The starting design was a minibinder of 75 residues, directed at tail completion protein gp17 from Mitsuokella, or possibly one domain of it.

Target: MIKHMPVLELQQAIYDLLEKGQTTKVYREVPAEAESPYIMLGLCIMKPDADETKTNVIWNCSVAIDIWSTGAGTGEIIEDESESDTAQQIPDQAKKVYEAVNDINYLVSKYGDRIAVDGYKALDADVEQCETYPTSDLGYHATITTRFLLTDK

Starting design: QSLEDAIADFNAFIEEMRRQGIARPSEEERRRARERAERFQEYLVERARRRISREEYAAMIRANLAALIFQDELN

The two are predicted to dock like this:
């Protein structure tokens, strides 16, 4: 028998982890005026464990955590002392995206197995991959694919 | 198949299932519906790996939530 799927409970727990642990704004529903970059809770897949004996359901949850940015920005200038007298410009938005990716990876890897999911117990958490995609809006989209194992109480 | 069409097709499927559900679906019907919802969600994940606009991704997230709610209803 399959029990309640912890969709909203897990999303709330991830939201709380990120809001408390890093500074890039996190949204579940992105307002029209959201400043770039921002973090968005993305696509989610939840599957019960196929080998489960029916005493407790173990949920294998895949959750995307997304960072969206515009491609426009005035980045900090970084000089390459080895090859050139000219400064290389790194867009400020790209730097903030990389910082957010690093922060998310750290928080999930370090604290994800102790995330407080209402009505469930976290058993394990991993960062499976981080991918960056160009957007059709000439910006950046980074996706961090995470996995959480949850059991009901 | 376009993203918009795939979302519309899945939404039509869940509305038809709800409309026909007056005689609670059999166990086999629930399994097939669950499998179709899983395939749709996997399609969304793979499609998100292509160049996609912010608006398209928001639509995918809404469709993903609808699929999860539908799966929970089948339980």
């Amino acid at each position: 028998m399959i029990k309640h799927m912890p969709v909203l409970e897990l999303q709330q727990a991830i939201y709380d982890l990120l809001e408390k642990g890093q500074t890039t704004k996190v949204y579940r529903e992105v307002p029209a005026e959201a400043e770039s970059p921002y973090i968005m809770l993305g696509l989610c897949i939840m599957k019960p464990d196929a080998d489960e004996t029916k005493t407790n359901v173990i949920w294998n949850c895949s959750v995307a955590i997304d960072i969206w940015s515009t491609g426009a920005g005035t980045g900090e200038i970084i000089e390459d002392e080895s090859e050139s007298d000219t400064a290389q410009q790194i867009p400020d938005q790209a730097k903030k995206v990389y910082e957010a990716v690093n922060d998310i990876n750290y928080l999930v890897s370090k604290y994800g197995d102790r995330i407080a999911v209402d009505g469930y117990k976290a058993l394990d958490a991993d960062v499976e991959q981080c991918e960056t995609y160009p957007t059709s809006d000439l910006g950046y989209h980074a996706t961090i694919t995470t996995r959480f194992l949850l059991t009901d109480k | 198949q376009s993203l918009e069409d795939a979302i519309a097709d899945f939404n039509a499927f869940i509305e038809e299932m709800r409309r026909q559900g007056i005689a609670r679906p059999s166990e086999e019907e629930r399994r097939r519906a669950r499998e179709r919802a899983e395939r749709f969600q996997e399609y969304l994940v793979e499609r998100a790996r292509r160049r996609i606009s912010r608006e398209e991704y928001a639509a995918m997230i809404r469709a993903n939530l609808a699929a999860l709610i539908f799966q929970d209803e089948l339980n």

All the structures and binding outcomes that follow were computed predictions, not measurements.

The binder laid its second and third helices across the target's strands. From the third helix, Tyr57, Met60, Ile61 and Asn64 covered the target's stretch from Met40 to Cys44, while the binder's tail met the target's N-terminus. The second helix supplied salt bridges, and the loop between the two helices ran past target Thr135 and Ser136. Each candidate was made by mutating the incumbent, the best binder up to that point, and was compared with it.

## Candidate 1

E42D shortened a second-helix glutamate that formed a salt bridge with target Lys47, and S53P replaced a loop serine whose backbone hydrogen-bonded to target Ser136. The candidate ranked far lower, with no reliable placement on the target. Aspartate may have fallen short of the lysine, or proline may have distorted the loop.

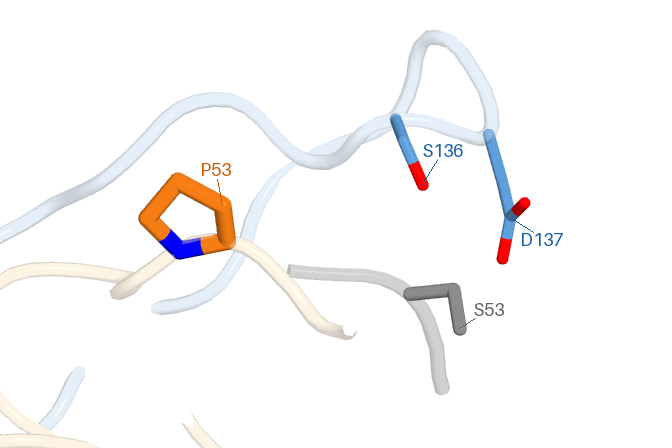
S53P is overlaid on the earlier pose near target Ser136 and Asp137, with the old side chain gray, the new one orange and target residues blue. These views use one predicted model apiece and draw its polar contacts as dashes; the text follows the consensus of the predictions, so the two can differ.

## Candidate 2

R34K, S53M and N75D came together. Binder Arg34 and Asn75 had both rested on target Ile2, Asn75 also bonding to the backbone of target Lys3, while Ser53 held the loop against target Ser136. The predicted effect was strongly negative, and the model could not settle on a complex. Weaker contact with the target's N-terminus was one possible cause, and a disturbed loop another.

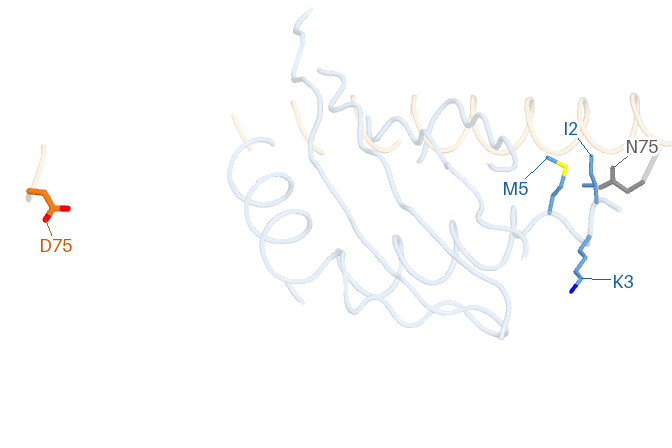
N75D is overlaid on the earlier pose beside target Ile2, Lys3 and Met5.

## Candidate 3

A48D put a charge where alanine had grazed target Leu43 and Tyr133. In the third helix, L68I altered a contact with target Val7 and Cys44, and Q71I one with target Met5. This ranked far below the incumbent, without a dependable pose. A carboxylate beside nonpolar groups may have been costly, as may two β-branched residues in a helix.

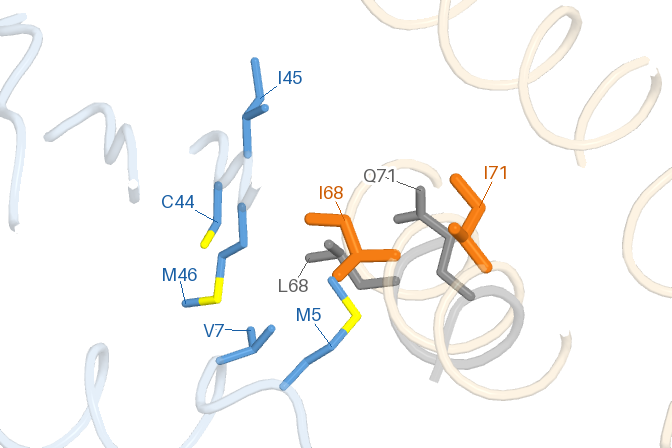
L68I and Q71I appear with target Met5, Val7 and Cys44.

## Candidate 4

M60V, N64F and D72W all fell in the third helix. Met60 and Asn64 had shared target Leu43, Asn64 also hydrogen-bonding to the backbone of target Cys44, and Asp72 had bonded to target His4 and the Met5 backbone. The ranking dropped steeply, and the binding mode became uncertain. Bulky rings could not be expected to reproduce those polar contacts, though the shorter valine may also have mattered.

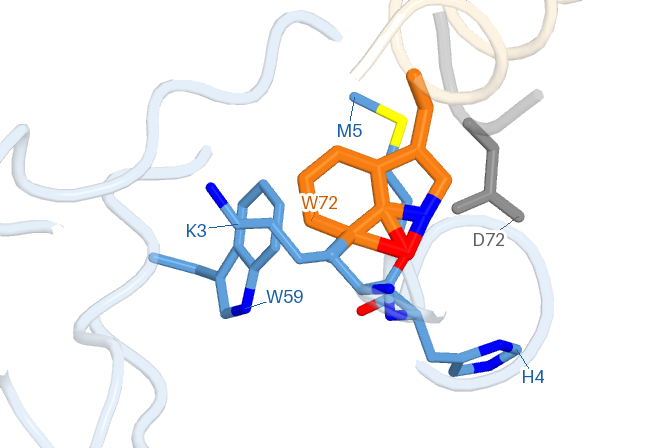
D72W is shown among target Lys3, His4, Met5 and Trp59.

## Candidate 5

I52M changed a loop residue that lightly brushed target Trp68 and its surroundings, I61L one that lay on target Met40 and Gly42, and D72N the partner of target His4 and Met5. The predicted effect was negative.

Binder Met52 found no steady contact, Leu61 added target Leu43, and Asn72 kept target Met5 but lost the bond to His4. The second helix also lost its salt bridges to target Lys47 and Glu131, suggesting that the extra packing did not repay the missing polar contacts.

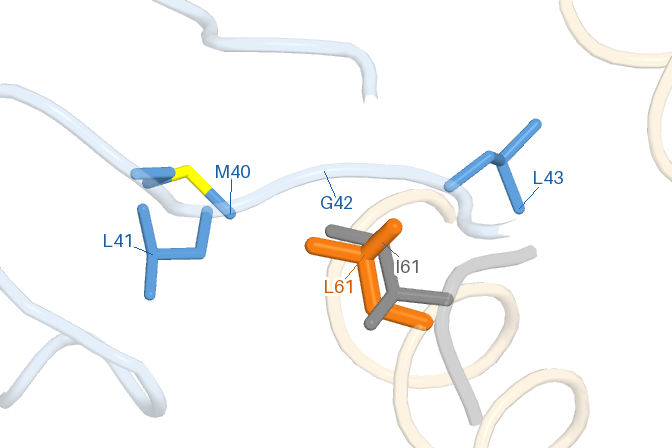
I61L sits over target Met40, Gly42 and Leu43.

## Candidate 6

I61N made the residue over target Met40 and Gly42 polar, D72E lengthened the acid at target His4 and Met5, and N75M replaced the terminal residue at target Ile2 and Lys3. The candidate ranked lower.

Binder Asn61 bonded to the backbone of target Leu43 but left Met40, and Gln41 gained a bond to the target Cys44 backbone. Binder Glu72 still bonded to target His4, and Met75 lay against target Lys3, Met5 and Trp59, but both had lost their hydrogen bonds to the target's backbone. Those losses, or the uncovering of Met40, may have outweighed the gains.

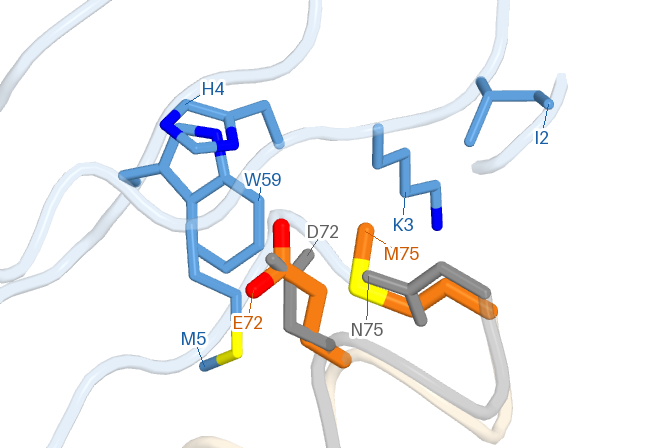
D72E and N75M are drawn with target Ile2, Lys3, His4, Met5 and Trp59.

## Candidate 7

R34E and L44E added acids to the second helix, where Arg34 had leaned on target Ile2 and Leu44 had just reached target Leu43. The predicted effect was heavily negative, leaving no trustworthy pose. Both target partners were hydrophobic, so the carboxylates probably found little to compensate them for shedding water.

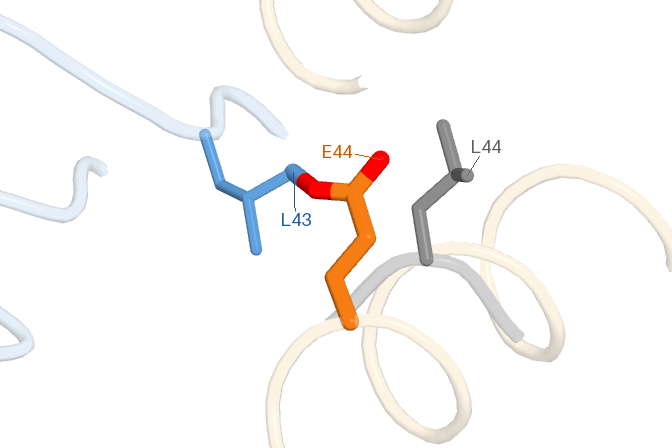
L44E is shown next to target Leu43.

## Candidate 8

N64L and N75I exchanged asparagines for hydrophobic residues. Asn64 had touched target Leu43 and bonded to the Cys44 backbone, while Asn75 had touched target Ile2 and bonded to the Lys3 backbone. The candidate ranked much lower and could not be placed with confidence. Neither new side chain could hydrogen-bond, which may have left target backbone groups unsatisfied.

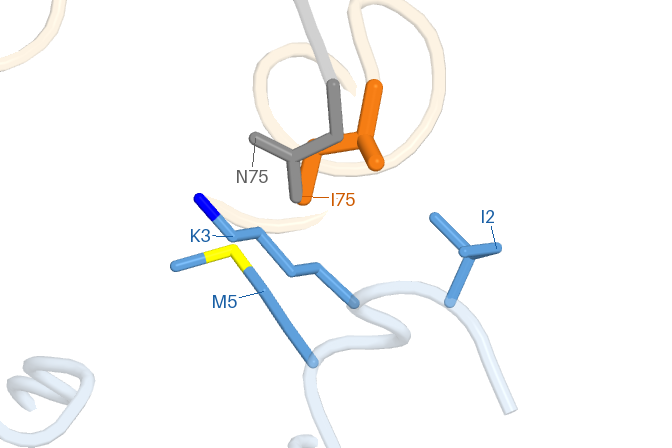
N75I appears beside target Ile2, Lys3 and Met5.

## Candidate 9

I52V trimmed the loop residue that skimmed target Trp68, Pro134 to Ser136, and His141. I61T shrank the third-helix residue on target Met40 and Gly42. This pair ranked higher and was carried forward as the new incumbent.

Binder Thr61 kept the same partners, while Val52 only grazed target Trp68. Binder Tyr57 gained a hydrogen bond to the target Leu43 backbone, Arg51 moved its bond from the backbone of target Thr135 to that of Pro134, and Arg49 left target Tyr133. Smaller side chains may have let the binder settle more comfortably, though neither mutation could be credited alone.

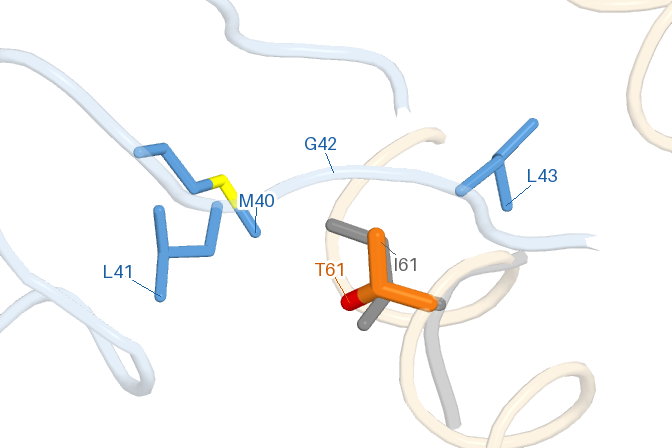
I61T lies over target Met40, Gly42 and Leu43.

## Candidate 10

S53A and R54S changed the junction of the loop and third helix. In the incumbent, Ser53 only brushed target Trp68, whereas Arg54 lay against it and formed a salt bridge with target Asp137. The ranking fell sharply, with no convincing complex. Lost cover on the tryptophan was a plausible cause, as was losing a serine suited to capping the helix.

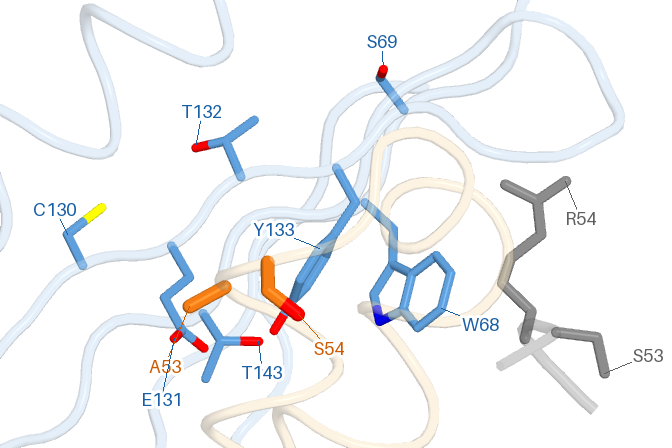
R54S and S53A are overlaid on the earlier pose, with target Trp68, Glu131 and Tyr133 among the residues drawn.

## Candidate 11

Q41F, alone, replaced the second-helix glutamine resting on target Ile45. Its predicted effect was strongly negative, and no pose was reliable. A hydrophobic neighbor was evidently not enough: the rigid ring may have crowded the strand, and it lacked the amide that had reached the target Cys44 backbone in candidate 6.

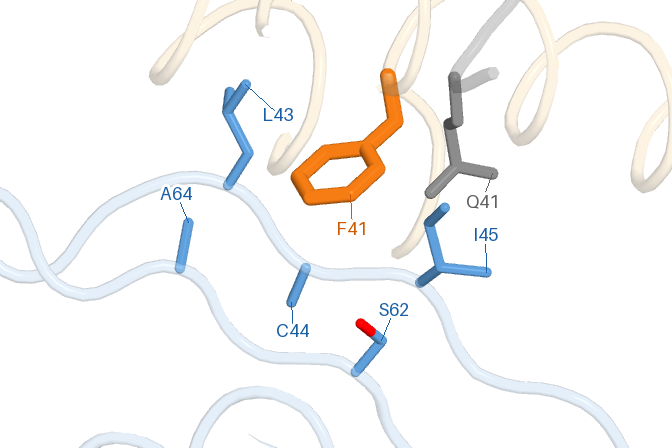
Q41F is shown near target Leu43, Cys44 and Ile45.

## Candidate 12

R54L put leucine in place of the arginine that touched target Trp68 and paired with Asp137. It ranked far lower, with the binder's position unresolved. The salt bridge was necessarily gone, but that did not establish the cause, since leucine's branched shape might simply have fitted poorly at the start of the helix.

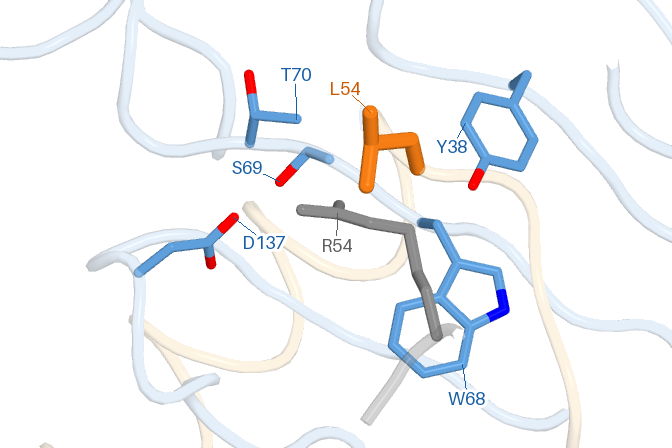
R54L is overlaid on the earlier pose near target Tyr38, Trp68 and Asp137.

## Candidate 13

R51G removed the side chain of a loop arginine that hydrogen-bonded to the backbone of target Pro134. The predicted effect was positive, and this candidate became the incumbent, retaining I52V and I61T.

The glycine hardly met target Pro134, but the backbone of binder Val52 now bonded to target Thr135, and binder Ala48 and Arg49 settled on target Tyr133. Binder Val45 and Asn75 lost contact with target Ile45 and Ile2, respectively. Glycine's flexibility probably let the loop and the end of the second helix fit the target better.

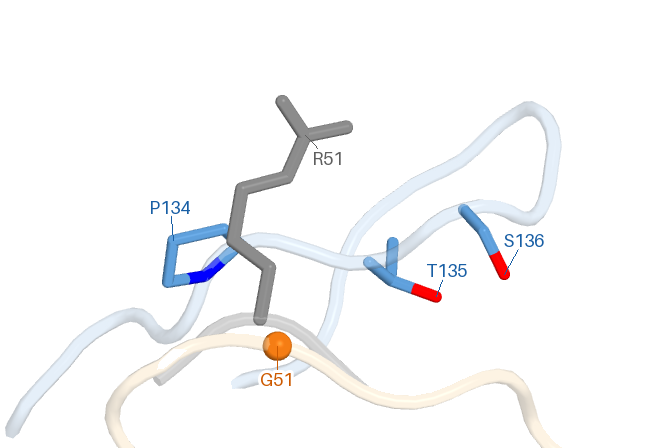
R51G is drawn beside target Pro134, Thr135 and Ser136.

## Candidate 14

R54P, N64D and L65N altered the third helix. In the incumbent, Arg54 lay on target Tyr38 and Trp68, its backbone bonding to Asp137. Asn64 held target Leu43 and the Cys44 backbone, and Leu65 skirted target Val7, Leu8 and Gln11. The candidate ranked far lower and lacked a credible pose. Among several possible causes, aspartate could not donate a hydrogen bond as asparagine could.

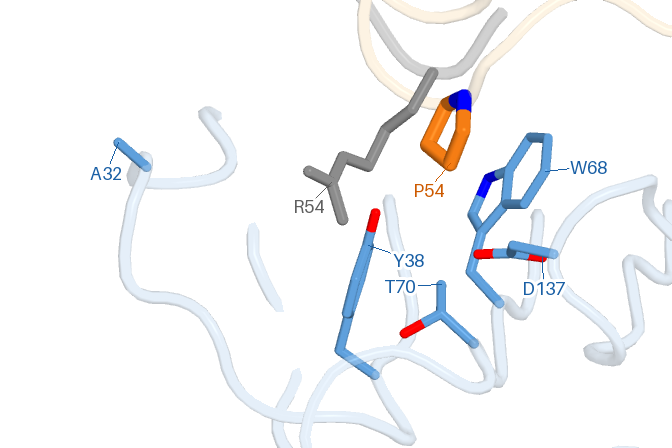
R54P appears with target Tyr38, Trp68 and Asp137.

## Candidate 15

Y57Q, N64Y and L68A ran along the third helix's binding face. Tyr57 had spanned target Met40, Gly42, Leu43, Trp68 and His141, hydrogen-bonding to Asp66 and the Leu43 backbone. Asn64 had met target Leu43 and Cys44, and Leu68 target Val7, Cys44 and Met46. The predicted effect was severely negative, with no well-defined complex. Positions 57 and 68 lost packing surface while 64 gained bulk, and any of these could have spoiled the fit.

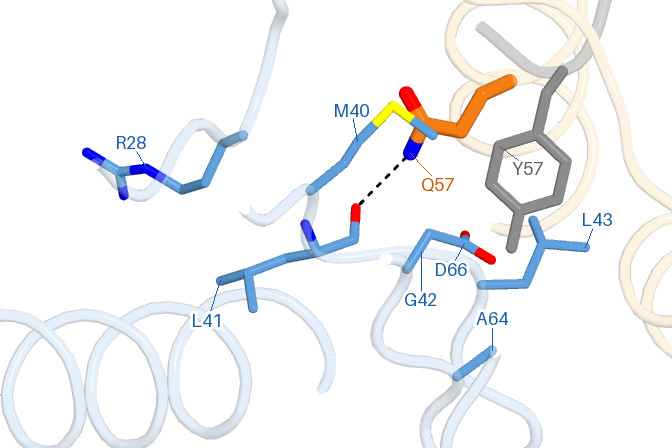
Y57Q is shown among target Met40, Gly42, Leu43 and Asp66.

## Candidate 16

R54P came by itself, replacing the arginine at target Tyr38, Trp68 and Asp137. It ranked about level with the incumbent, which stayed in place.

Proline retained contact with target Trp68, and binder Arg62 picked up target Glu29. Proline often suits a helix's first turn, which may explain why it was tolerated where leucine, in an earlier background, was not. A positive charge was thus dispensable here, and candidate 14's decline pointed toward N64D or L65N.

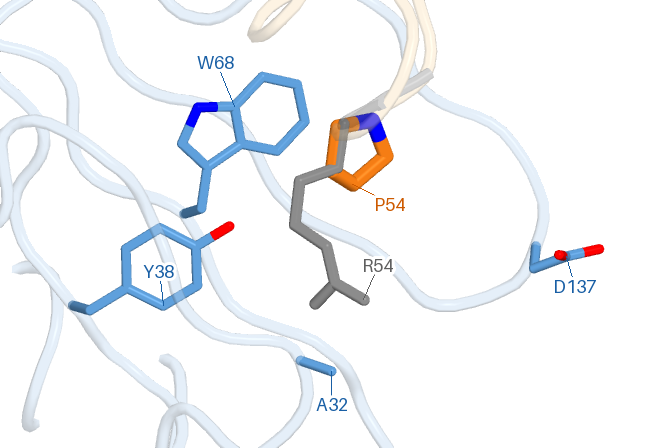
R54P is drawn against target Trp68, with Tyr38 and Asp137 nearby.

## Candidate 17

E42K and R49E reversed the second-helix charges paired with target Lys47 and Glu131, with Arg49 also resting on target Tyr133. L44Y enlarged a residue touching target Leu43. The candidate ranked far beneath the incumbent, and its placement was unreliable. Both reversals would have set like charges together, making repulsion a likely reason, although the tyrosine could have contributed.

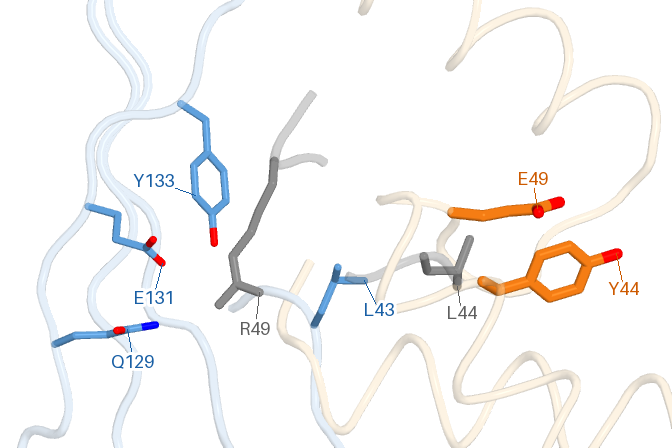
L44Y and R49E are overlaid on the earlier pose near target Leu43, Glu131 and Tyr133.

## Candidate 18

V52R and S53T changed the loop, where Val52 bonded through its backbone to target Thr135 and Ser53 lightly touched target Trp68 and Thr135 to Asp137. D72Y replaced the acid bonded to target His4 and the Met5 backbone. The predicted effect was strongly negative, and no clear binding mode emerged. As in candidate 4, an aromatic ring at binder position 72 may have disrupted a polar site, or the larger loop residues may not have fitted.

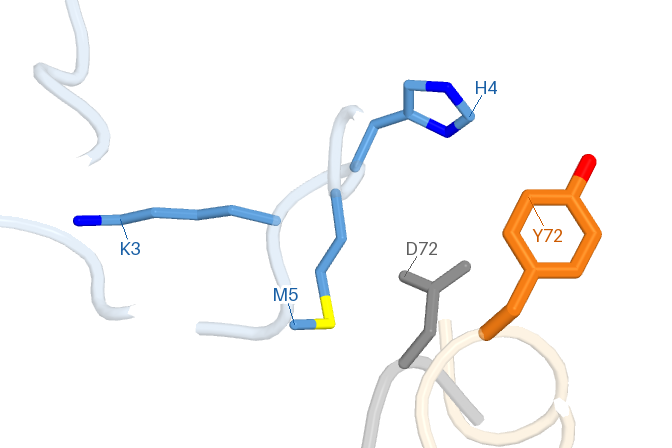
D72Y is shown by target Lys3, His4 and Met5.

## Candidate 19

A58Q, I69F and Q71M lay in the third helix. Ala58 had scarcely reached target Met40, Ile69 had no steady partner, and Gln71 had rested on target Met5. The candidate ranked higher and took over as the incumbent.

Binder Gln58 hydrogen-bonded to target Glu29 and the backbones of Arg28 and Val30, while lying against Met40. Binder Phe69 covered target Val7 and Leu8, whereas Met71 only grazed target Met5. Elsewhere, binder Gln41 bonded to the target Cys44 backbone, Ser53 regained target Ser136 and Arg54 reached target Val30, while Glu42 lost target Lys47 and Val45 lost target Leu43. The gain plausibly came from giving underused positions matching partners, an amide for a polar loop and a ring for a hydrophobic patch, though neither was tested alone.

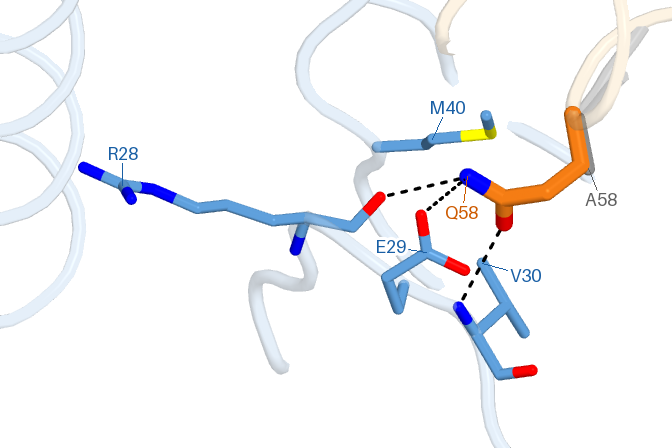
A58Q is drawn with target Arg28, Glu29, Val30 and Met40.

## What the target favored

Candidate 19 was the best overall, carrying R51G, I52V, A58Q, I61T, I69F and Q71M. It ranked far higher than the starting design, and its interface was predicted with confidence.

Final design: QSLEDAIADFNAFIEEMRRQGIARPSEEERRRARERAERFQEYLVERARRGVSREEYQAMTRANLAALFFMDELN

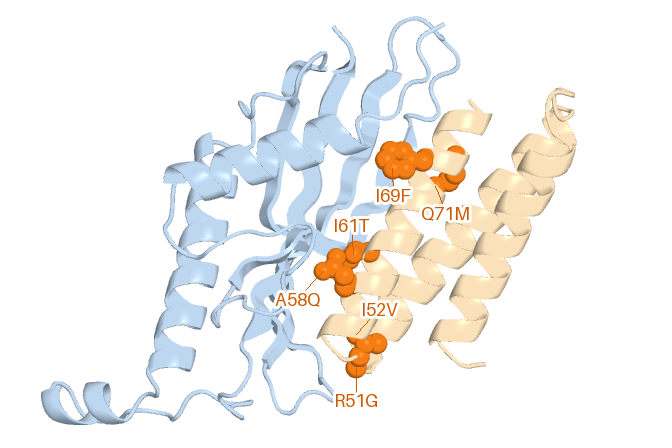
The final complex has the target in pale blue and the binder in pale orange, with side chains that differ from the start as orange spheres.

The predictions favored a third helix combining nonpolar cover with well-placed hydrogen bonds. At its center, binder Tyr57 lay across the target's strands and bonded to Asp66, with Met60 on target Leu43 and a compact Thr61 over target Met40 and Gly42. Hydrophobic binder Leu68 and Phe69 suited the patch around target Val7. Amides at binder positions 41, 58, 64 and 75 met the target's backbone, and Asp72 engaged target His4 and Met5. Binder Arg49 and Arg62 complemented target Glu131 and Glu29.

In the loop, the model favored glycine at 51 and the small Val52 and Ser53, whose backbones bonded to target Thr135 and Ser136. Binder position 54, against target Trp68, accepted arginine or proline.

The clearest things to avoid, each tested alone, were phenylalanine at binder position 41 and leucine at 54. More tentatively, because the mutations came in groups, the predictions argued against replacing binder Ser53, Asn64 or Asp72, reversing the second helix's charges, or placing acids beside target Leu43.